The starting design is a 63-residue minibinder modelled against a HIT domain-containing protein from Actinomycetes. It lays its first strand alongside a target strand, with its second strand and first two helices covering the surface nearby.

Target sequence: MKTCVFCAIVAGEAPALIVREWPDALAVRPRSGGVHPGHVFVLPRVHVEDASTDPDVTAAVMRRAAELMADHPAANIITSKGEAATQSVYHLHIHVVPREVGDGLPLPWTPQHAARAAAEKGEIQ

Starting binder sequence: EYYYIFRHRRGRRQGRIYLRASSDRTLELFEELLYSDEFLEAFKKGDSESIRAMLEAVLERAR

This is the structural model for those sequences.
């Protein structure tokens, strides 16, 4: 039996810092403080496990994430499915991660781009 | 500036506390408090007065 912490947050049964509320979704500050003061994630009030479970729910949540993304000159929107993608809470949530030059936050292609840049400078044999 | 809504139990109803974090330091203090044992105990009990007092103490510390 698993208790969903995001469902508990929706119900007011677990603490959270809520950034924005909509009839169908919440925007919440990550518990670990995130990677940027503006880092939040958007979750539907209904429980679905990930972005593939119900595309109509995902579309509604993505609309809300886009609204939040608009406040930043640069940002990533990221959602994950499964342990290999590091999903730890099986309730759909979509991160809005503000980005800044030199913030050091990697993306899947960051190592490849770094290796290419190093090769161009002759730092890698 | 960061603006947050904190929802908590008040008997059978939900209470709302509106929080403003004017600095990264204030936000860090809220996050540290939110997951402390003392706060979680008050939250589970629905002790609205203790919850509000603890949140307000963070604002005093941040001044």
């Amino acid at each position: 039996m698993k208790t969903c912490v995001f469902c508990a947050i929706v119900a007011g049964e677990a603490p959270a810092l809520i950034v924005r509320e909509w009839p169908d979704a919440l925007a919440v500050r990550p518990r670990s403080g995130g990677v940027h003061p503006g880092h939040v994630f958007v979750l539907p009030r209904v429980h679905v496990e990930d972005a593939s479970t119900d595309p109509d729910v995902t579309a509604a949540v993505m609309r809300r994430a886009a609204e939040l993304m608009a406040d930043h000159p640069a940002a990533n929107i990221i959602t994950s499915k499964g342990e290999a993608a590091t999903q730890s809470v099986y309730h759909l949530h979509i991160h809005v991660v503000p980005r800044e030059v030199g913030d050091g936050l990697p993306l899947p292609w960051t190592p490849q781009h770094a290796a290419r840049a190093a090769a161009e400078k002759g730092e890698i044999q | 500036e960061y603006y947050y809504i904190f929802r908590h139990r008040r008997g059978r109803r939900q209470g709302r506390i509106y929080l403003r974090a004017s600095s990264d330091r204030t936000l860090e203090l809220f996050e540290e408090l939110l997951y402390s044992d003392e706060f979680l105990e008050a939250f589970k009990k629905g002790d609205s007065e203790s919850i509000r007092a603890m949140l307000e103490a963070v604002l005093e510390r941040a001044r």

Every structure here is computed, as is every effect on binding, and none of it has been measured.

The strands pair through backbone hydrogen bonding between binder I5 and target I18. Binder L34, L40 and F43 gather around P15, in a target loop running from G12 to L17. The binder also makes salt bridges, from its R16 to target E21 and from its E31 to target R29. Each mutant below is built on the best design so far and compared with it.

## F6L

F6L is expected to help. Binder F6, on the first strand, rests against target P15, and leucine keeps that contact with a smaller, more flexible side chain. Elsewhere, binder R9 gains backbone hydrogen bonding to target G12 and binder R16 packs against target E21, while binder Y2 and D24 leave target P37. The smaller residue may let the strand settle closer to the loop. L6 is carried forward.

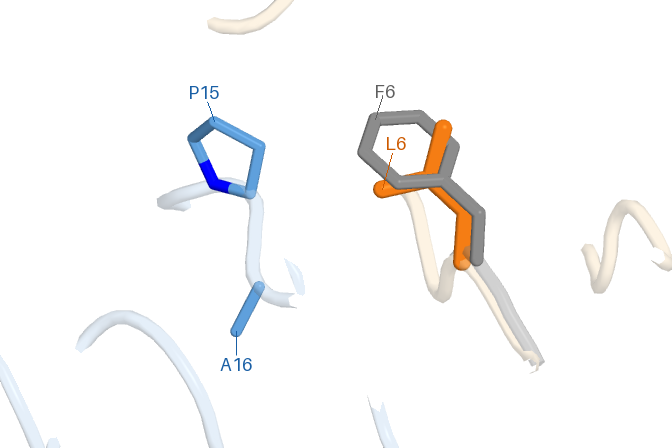
F6L beside target P15 and A16, with the old side chain in gray, the new one in orange and target residues in blue. Here and below, any dashes link polar atoms that lie close in one sampled model; the text follows the consensus of the predictions, so the two can differ.

## L34W

L34W is expected to hurt badly. Binder L34, on the first helix, fits against target P15, A16 and L17. With tryptophan there, the binder has no reliable predicted placement, so there are no new contacts to read. The likeliest explanation is that the large, rigid ring does not fit a space that suits leucine. L34 stays.

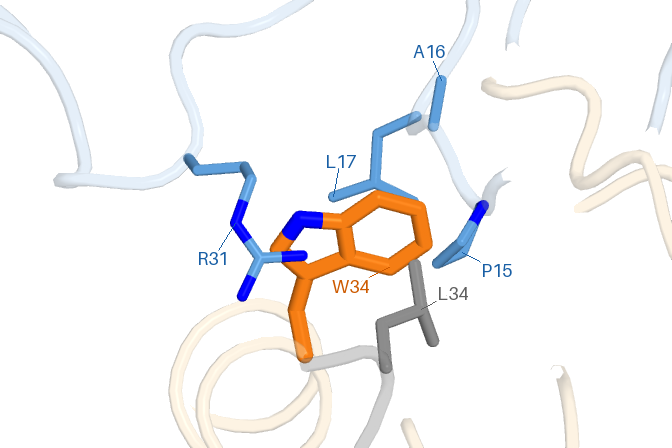
L34W with target P15, A16, L17 and R31.

## R7K

R7K is expected to make little difference. Binder R7, on the first strand, hydrogen bonds to the backbone of target V10, lies against I18 and forms a salt bridge with E21, close to the target's similarly charged R45. Lysine loses the salt bridge and keeps the rest, which suggests that a long, positive side chain does most of the job. R7 is retained.

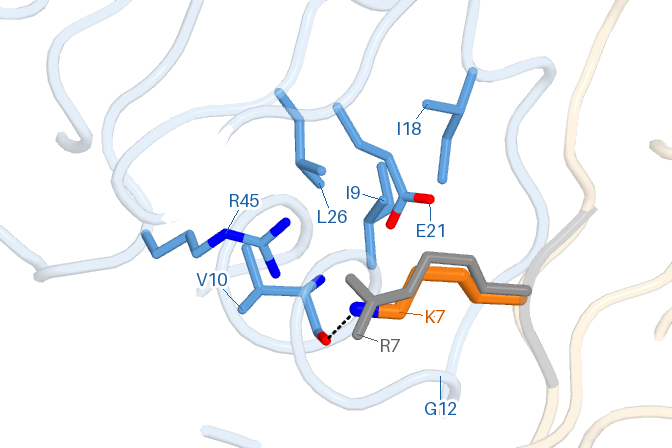
R7K among target I9, V10, I18, E21 and R45.

## H8Y+Q14L

Together, H8Y+Q14L are expected to help. Binder position 8, on the first strand, only grazes target G12 as either residue, and position 14, on the second, stays in light contact with target A11 and G12. Their neighbours change more: binder R7 reaches target L26, and binder R9 hydrogen bonds to the backbone of target A11. Some packing is lost, between binder I5 and target I18 and between binder R16 and target E21.

The gain may come from a subtle repositioning of the strands, but neither mutation can be credited alone. Both are carried forward.

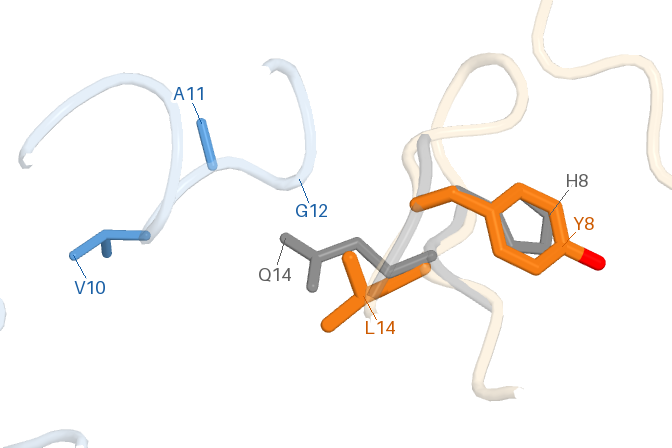
H8Y and Q14L near target V10, A11 and G12.

## Y4V+L19Y

For Y4V+L19Y, the expectation is a large loss in binding. Binder Y4 reaches from the first strand across target L17, V19 and R29, whereas the short valine only brushes L17 and I18. On the binder's second strand, position 19 loses its faint contact with target L17. Binder E31 also trades its salt bridge with target R29 for contacts with target R31 and S32. Uncovering the patch beneath the tyrosine is a plausible cost, though L19Y may contribute. The pair is dropped.

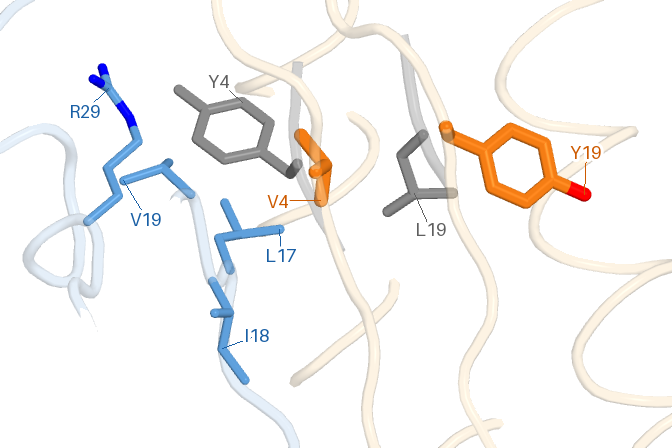
Y4V and L19Y with target L17, I18, V19 and R29.

## Y35S+F39N

Y35S+F39N is expected to hurt a great deal. Binder Y35, on the first helix, leans on target R31, while F39, on the second, just reaches target P15. With both rings replaced by small polar groups, the prediction cannot place the binder with confidence. Lost packing within the binder could matter as much as lost target contact, and the two mutations cannot be separated. Neither is kept.

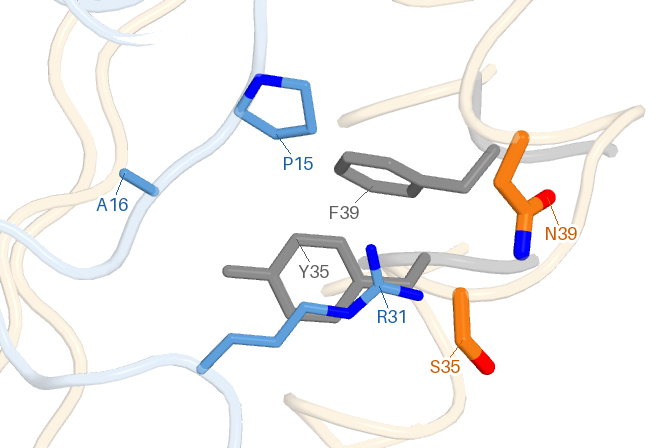
Y35S and F39N laid onto the earlier design's pose, with target P15, A16 and R31.

## Y4K

On its own, Y4K is expected to hurt severely. Lysine still lies across target L17 and V19 but loses the tyrosine's contact with target R29. Binder R7, R9 and L27 also lose packing against target L26, G12 and R29, respectively. A positive charge is probably a poor neighbour for the target's arginine, whereas a neutral ring can lie against it. Y4 stays.

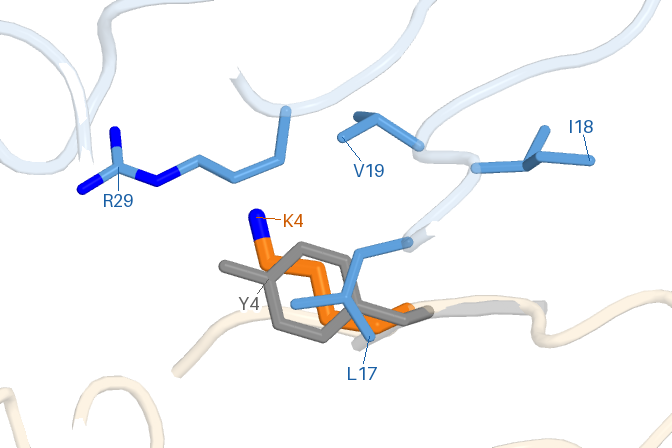
Y4K beside target L17, I18, V19 and R29.

## Y4W+Y35S

Binding is expected to suffer with Y4W+Y35S. At binder position 4, tryptophan contacts target L17 and I18 but misses V19 and R29, so a bigger ring does not reproduce the tyrosine's fit. Serine at 35 hardly reaches target R31. Binder F39 moves against target P15, apparently without making up the difference. Either mutation could be responsible, and both are discarded.

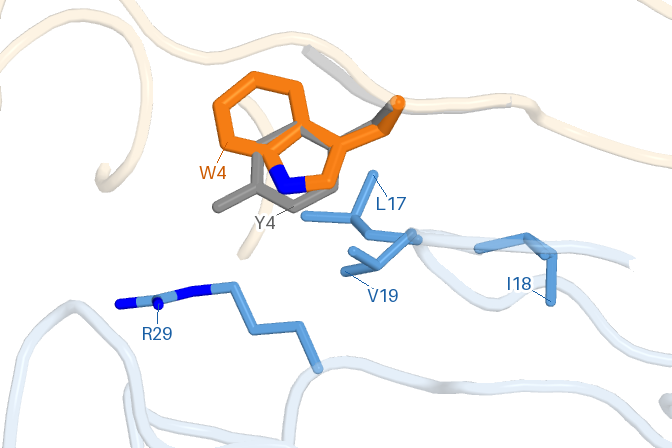
Y4W with target L17, I18, V19 and R29.

## G15Q+I51L

G15Q+I51L is expected to help. Neither binder position, 15 on the second strand or 51 on the third helix, makes a lasting contact with the target before or after, so the contacts do not explain the gain. Glycine is generally a poor strand former and leucine suits helices better than isoleucine, so a steadier binder fold is one possibility. Both mutations join the best design so far.

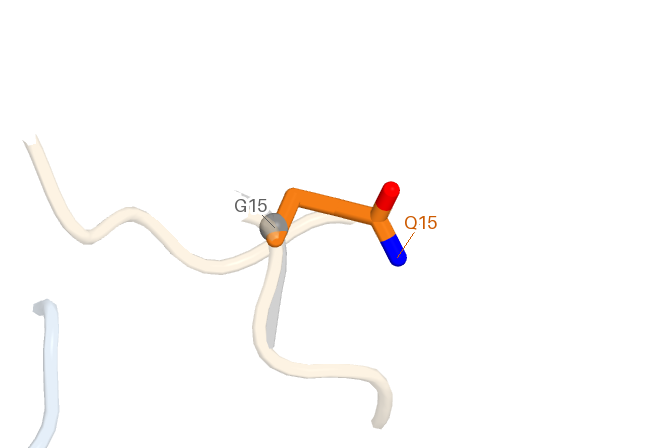
G15Q, with no target residue close enough to be drawn.

## Y3I+L34I

With Y3I+L34I, expected binding is about the same. Binder position 3, on the first strand, skims target I18 and V19 either way. Isoleucine at 34 keeps target A16 and L17 but lets go of P15, which binder Y35 now contacts. Set beside the tryptophan result, this suggests that position 34 tolerates a new shape if the size stays close to leucine's. The pair is not adopted.

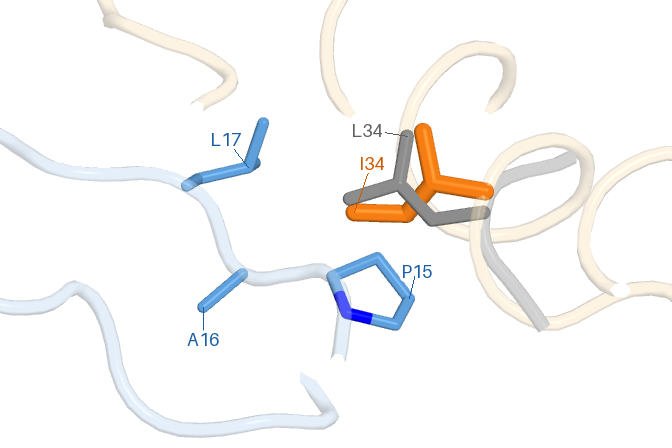
L34I against target P15, A16 and L17.

## Y4K+Y35M

Y4K+Y35M is expected to hurt. Once more, lysine at binder position 4 covers target L17 and V19 but not R29, and methionine at 35 has no stable target contact. Binder D24 picks up target P37, and binder F30 picks up target L17. These additions may be why the predicted loss is milder than for Y4K alone. Both tyrosines stay.

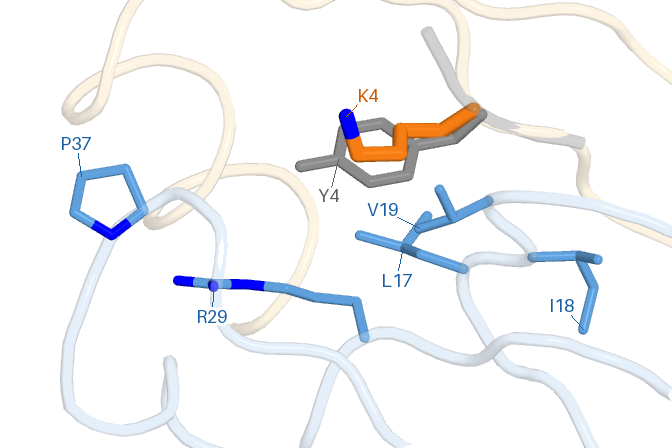
Y4K with target L17, V19, R29 and P37.

## R7K+L27K

The combination R7K+L27K is expected to weaken binding. At binder position 7, lysine keeps its links to target V10, I18 and E21 but loses the hydrogen bond to the backbone of I9 and the packing against L26. On the binder's first helix, L27 had rested against target R29. Its replacement reaches target P37 but brings a positive charge close to that arginine.

Repulsion is a reasonable suspect, since R7K alone was neutral, although that was in an earlier design. Neither mutation is kept.

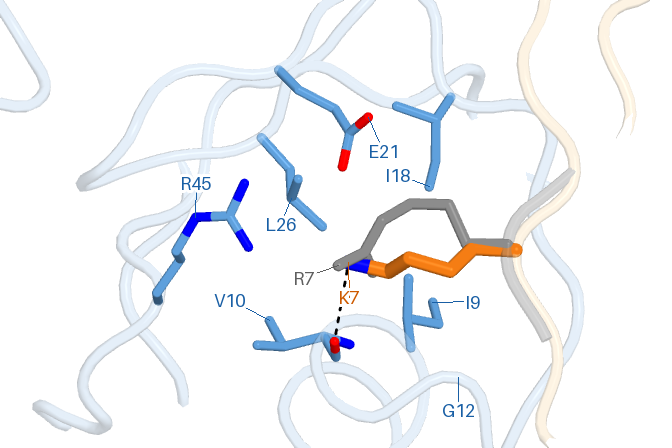
R7K among target I9, V10, I18, E21, L26 and R45.

## L6A+L40F

L6A+L40F is expected to hurt considerably. Both binder leucines touch target P15. Alanine at 6 loses it and only grazes A16, while phenylalanine at 40, on the second helix, keeps it. Binder F39 gains contact with the proline, but binder L34 loses it, and binder R9 no longer packs against target G12. Shrinking one side chain while enlarging another seems to upset the fit around the loop, though the blame cannot be divided. Both leucines remain.

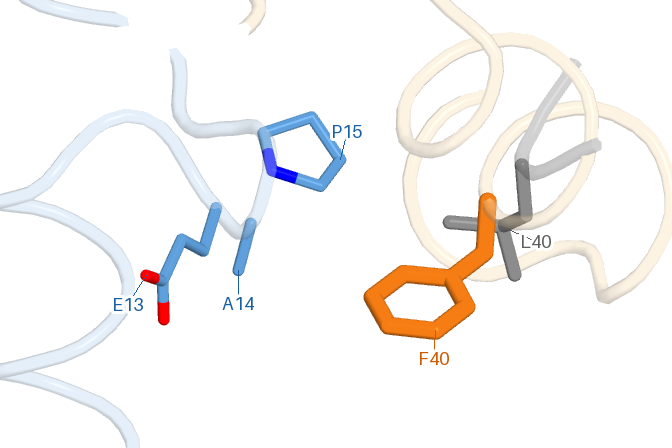
L40F beside target E13, A14 and P15.

## Y4Q+F43Y

No real change is expected from Y4Q+F43Y. Glutamine at binder position 4 keeps target L17, loses V19 and hydrogen bonds to R29. Binder Y2 and Y3 also engage that arginine, while binder E31 loses its salt bridge to it. On the second helix, tyrosine at 43 preserves the packing along target G12 to P15 and adds hydrogen bonds to the backbone of G12 and A14.

Both mutations may be harmless, or one may offset the other. Either way, position 4 can do without a ring in this combination. The best design so far is unchanged.

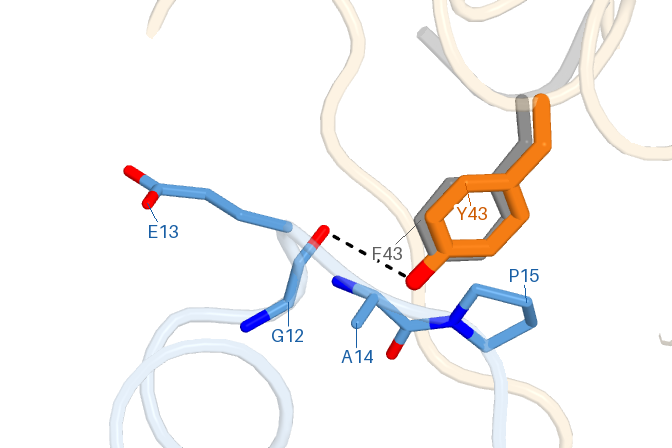
F43Y along target G12, E13, A14 and P15.

## I5R+L19M

I5R+L19M is expected to leave binding much as it was. Arginine at binder position 5 preserves the backbone pairing with target I18, packs against I18 and E21, and adds a salt bridge to E21. Methionine at 19 touches target L17 as lightly as leucine did. Target E21 already pairs with binder R7 and R16, so another positive partner may have little to offer. Neither mutation is taken up.

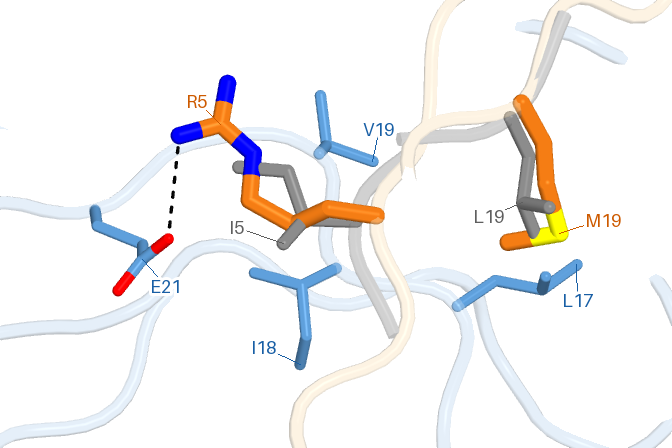
I5R and L19M with target L17, I18, V19 and E21.

## E31S+F43S

A steep drop in binding is expected for E31S+F43S. Binder E31, on the first helix, supplies the salt bridge to target R29, and binder F43 covers target G12 to P15. With serines at both, no dependable bound arrangement emerges. The salt bridge also vanished in Y4Q+F43Y at no net predicted cost, which casts suspicion on the missing ring without isolating it. The mutant is set aside.

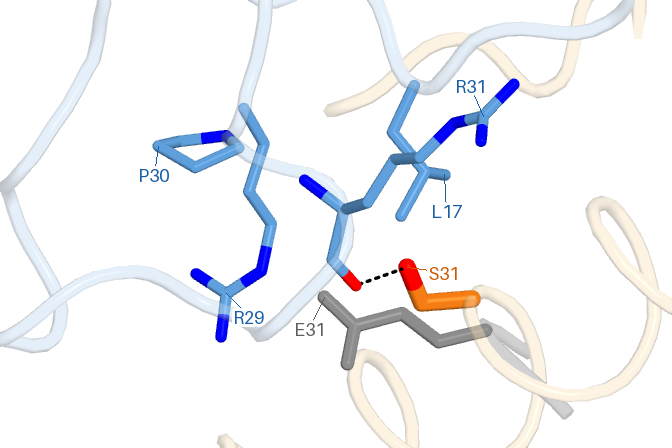
E31S with target L17, R29, P30 and R31.

## R10K

R10K is expected to be neutral. Binder position 10, on the first strand, has no consistent contact with the target as either arginine or lysine. The swap preserves the charge and most of the length, so there is little for the interface to respond to. R10 is left in place.

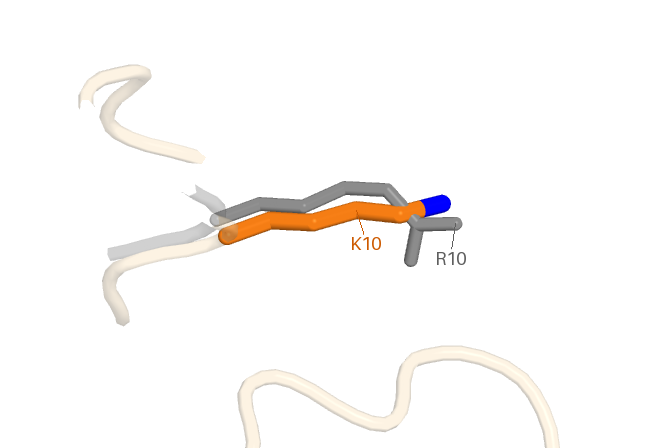
R10K, with no target residue near enough to be shown.

## L27D

L27D is expected to hurt. An acid near target R29 might look attractive, but the short aspartate scarcely reaches the arginine that binder L27 lay against. Binder E31 loses its salt bridge to R29 as well, and new packing of binder I5 and F30 against target I18 and L17 does not appear to compensate. Considered with the lysine mutant, this suggests that position 27 prefers a nonpolar side chain to either charge. L27 stays.

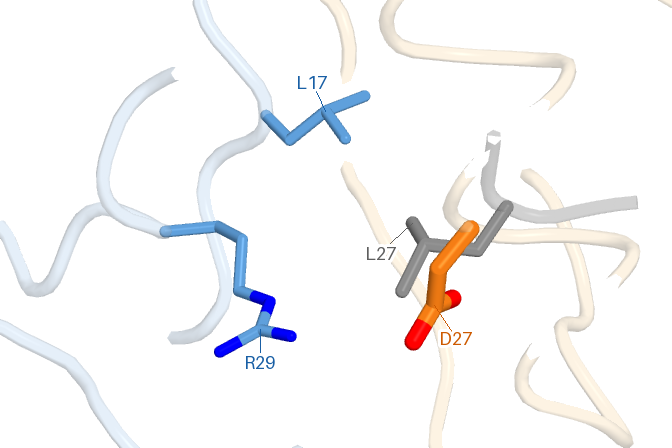
L27D near target L17 and R29.

## Y8F+Y35T

Y8F+Y35T is expected to have little effect. Phenylalanine at binder position 8 grazes target G12 just as tyrosine did. Threonine at 35 gives up the contact with target R31, and binder L27 slips off target R29. The Y35 ring therefore looks dispensable here, so the predicted losses in earlier mutants that replaced it may owe more to the accompanying mutations. The pair is not carried forward.

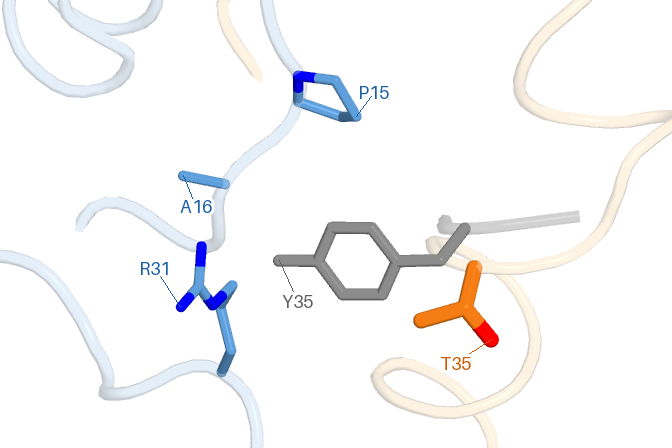
Y35T with target P15, A16 and R31.

## What the target wants

The best design overall carries F6L+H8Y+Q14L+G15Q+I51L. It is predicted to bind far better than the start, with a confidently modelled interface, even though only L6 among its new side chains packs firmly against the target.

Final binder sequence: EYYYILRYRRGRRLQRIYLRASSDRTLELFEELLYSDEFLEAFKKGDSESLRAMLEAVLERAR

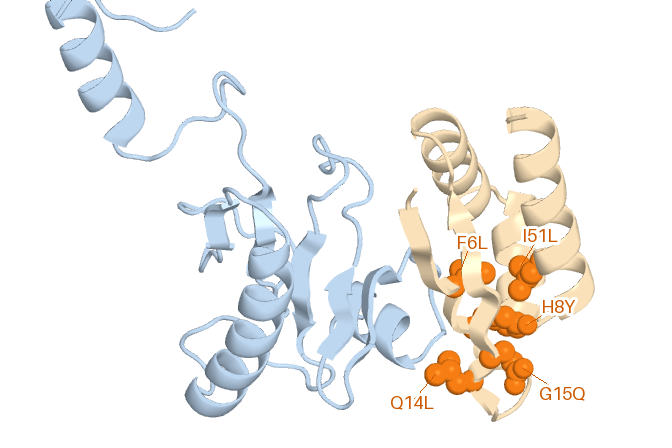
The final complex, with the target in pale blue, the binder in pale orange and the side chains that differ from the start as orange spheres.

The predictions favor a well-fitted hydrophobic cradle around target P15, formed by binder L6, L34, L40 and F43. Leucine is preferred to phenylalanine at 6, position 34 suits leucine or isoleucine, and position 43 is best left aromatic.

Along the binder's first strand, they favor keeping the backbone pairing of position 5 with target I18, and of R9 with target G12. Position 7 suits a long, positive side chain that reaches the backbone of target V10. Target E21 seems well served by binder R7 and R16.

Around target L17, V19 and R29, the predictions favor tyrosine at binder position 4, with glutamine tolerated alongside F43Y, and leucine at 27. Binder E31 offers R29 a salt bridge, though this does not appear essential.

The changes to avoid, on these predictions, are a bulky ring at binder position 34, lysine at 4 and a charge at 27. Small replacements at 4, 6, 39 or 43 also look risky, although each was seen only alongside another mutation.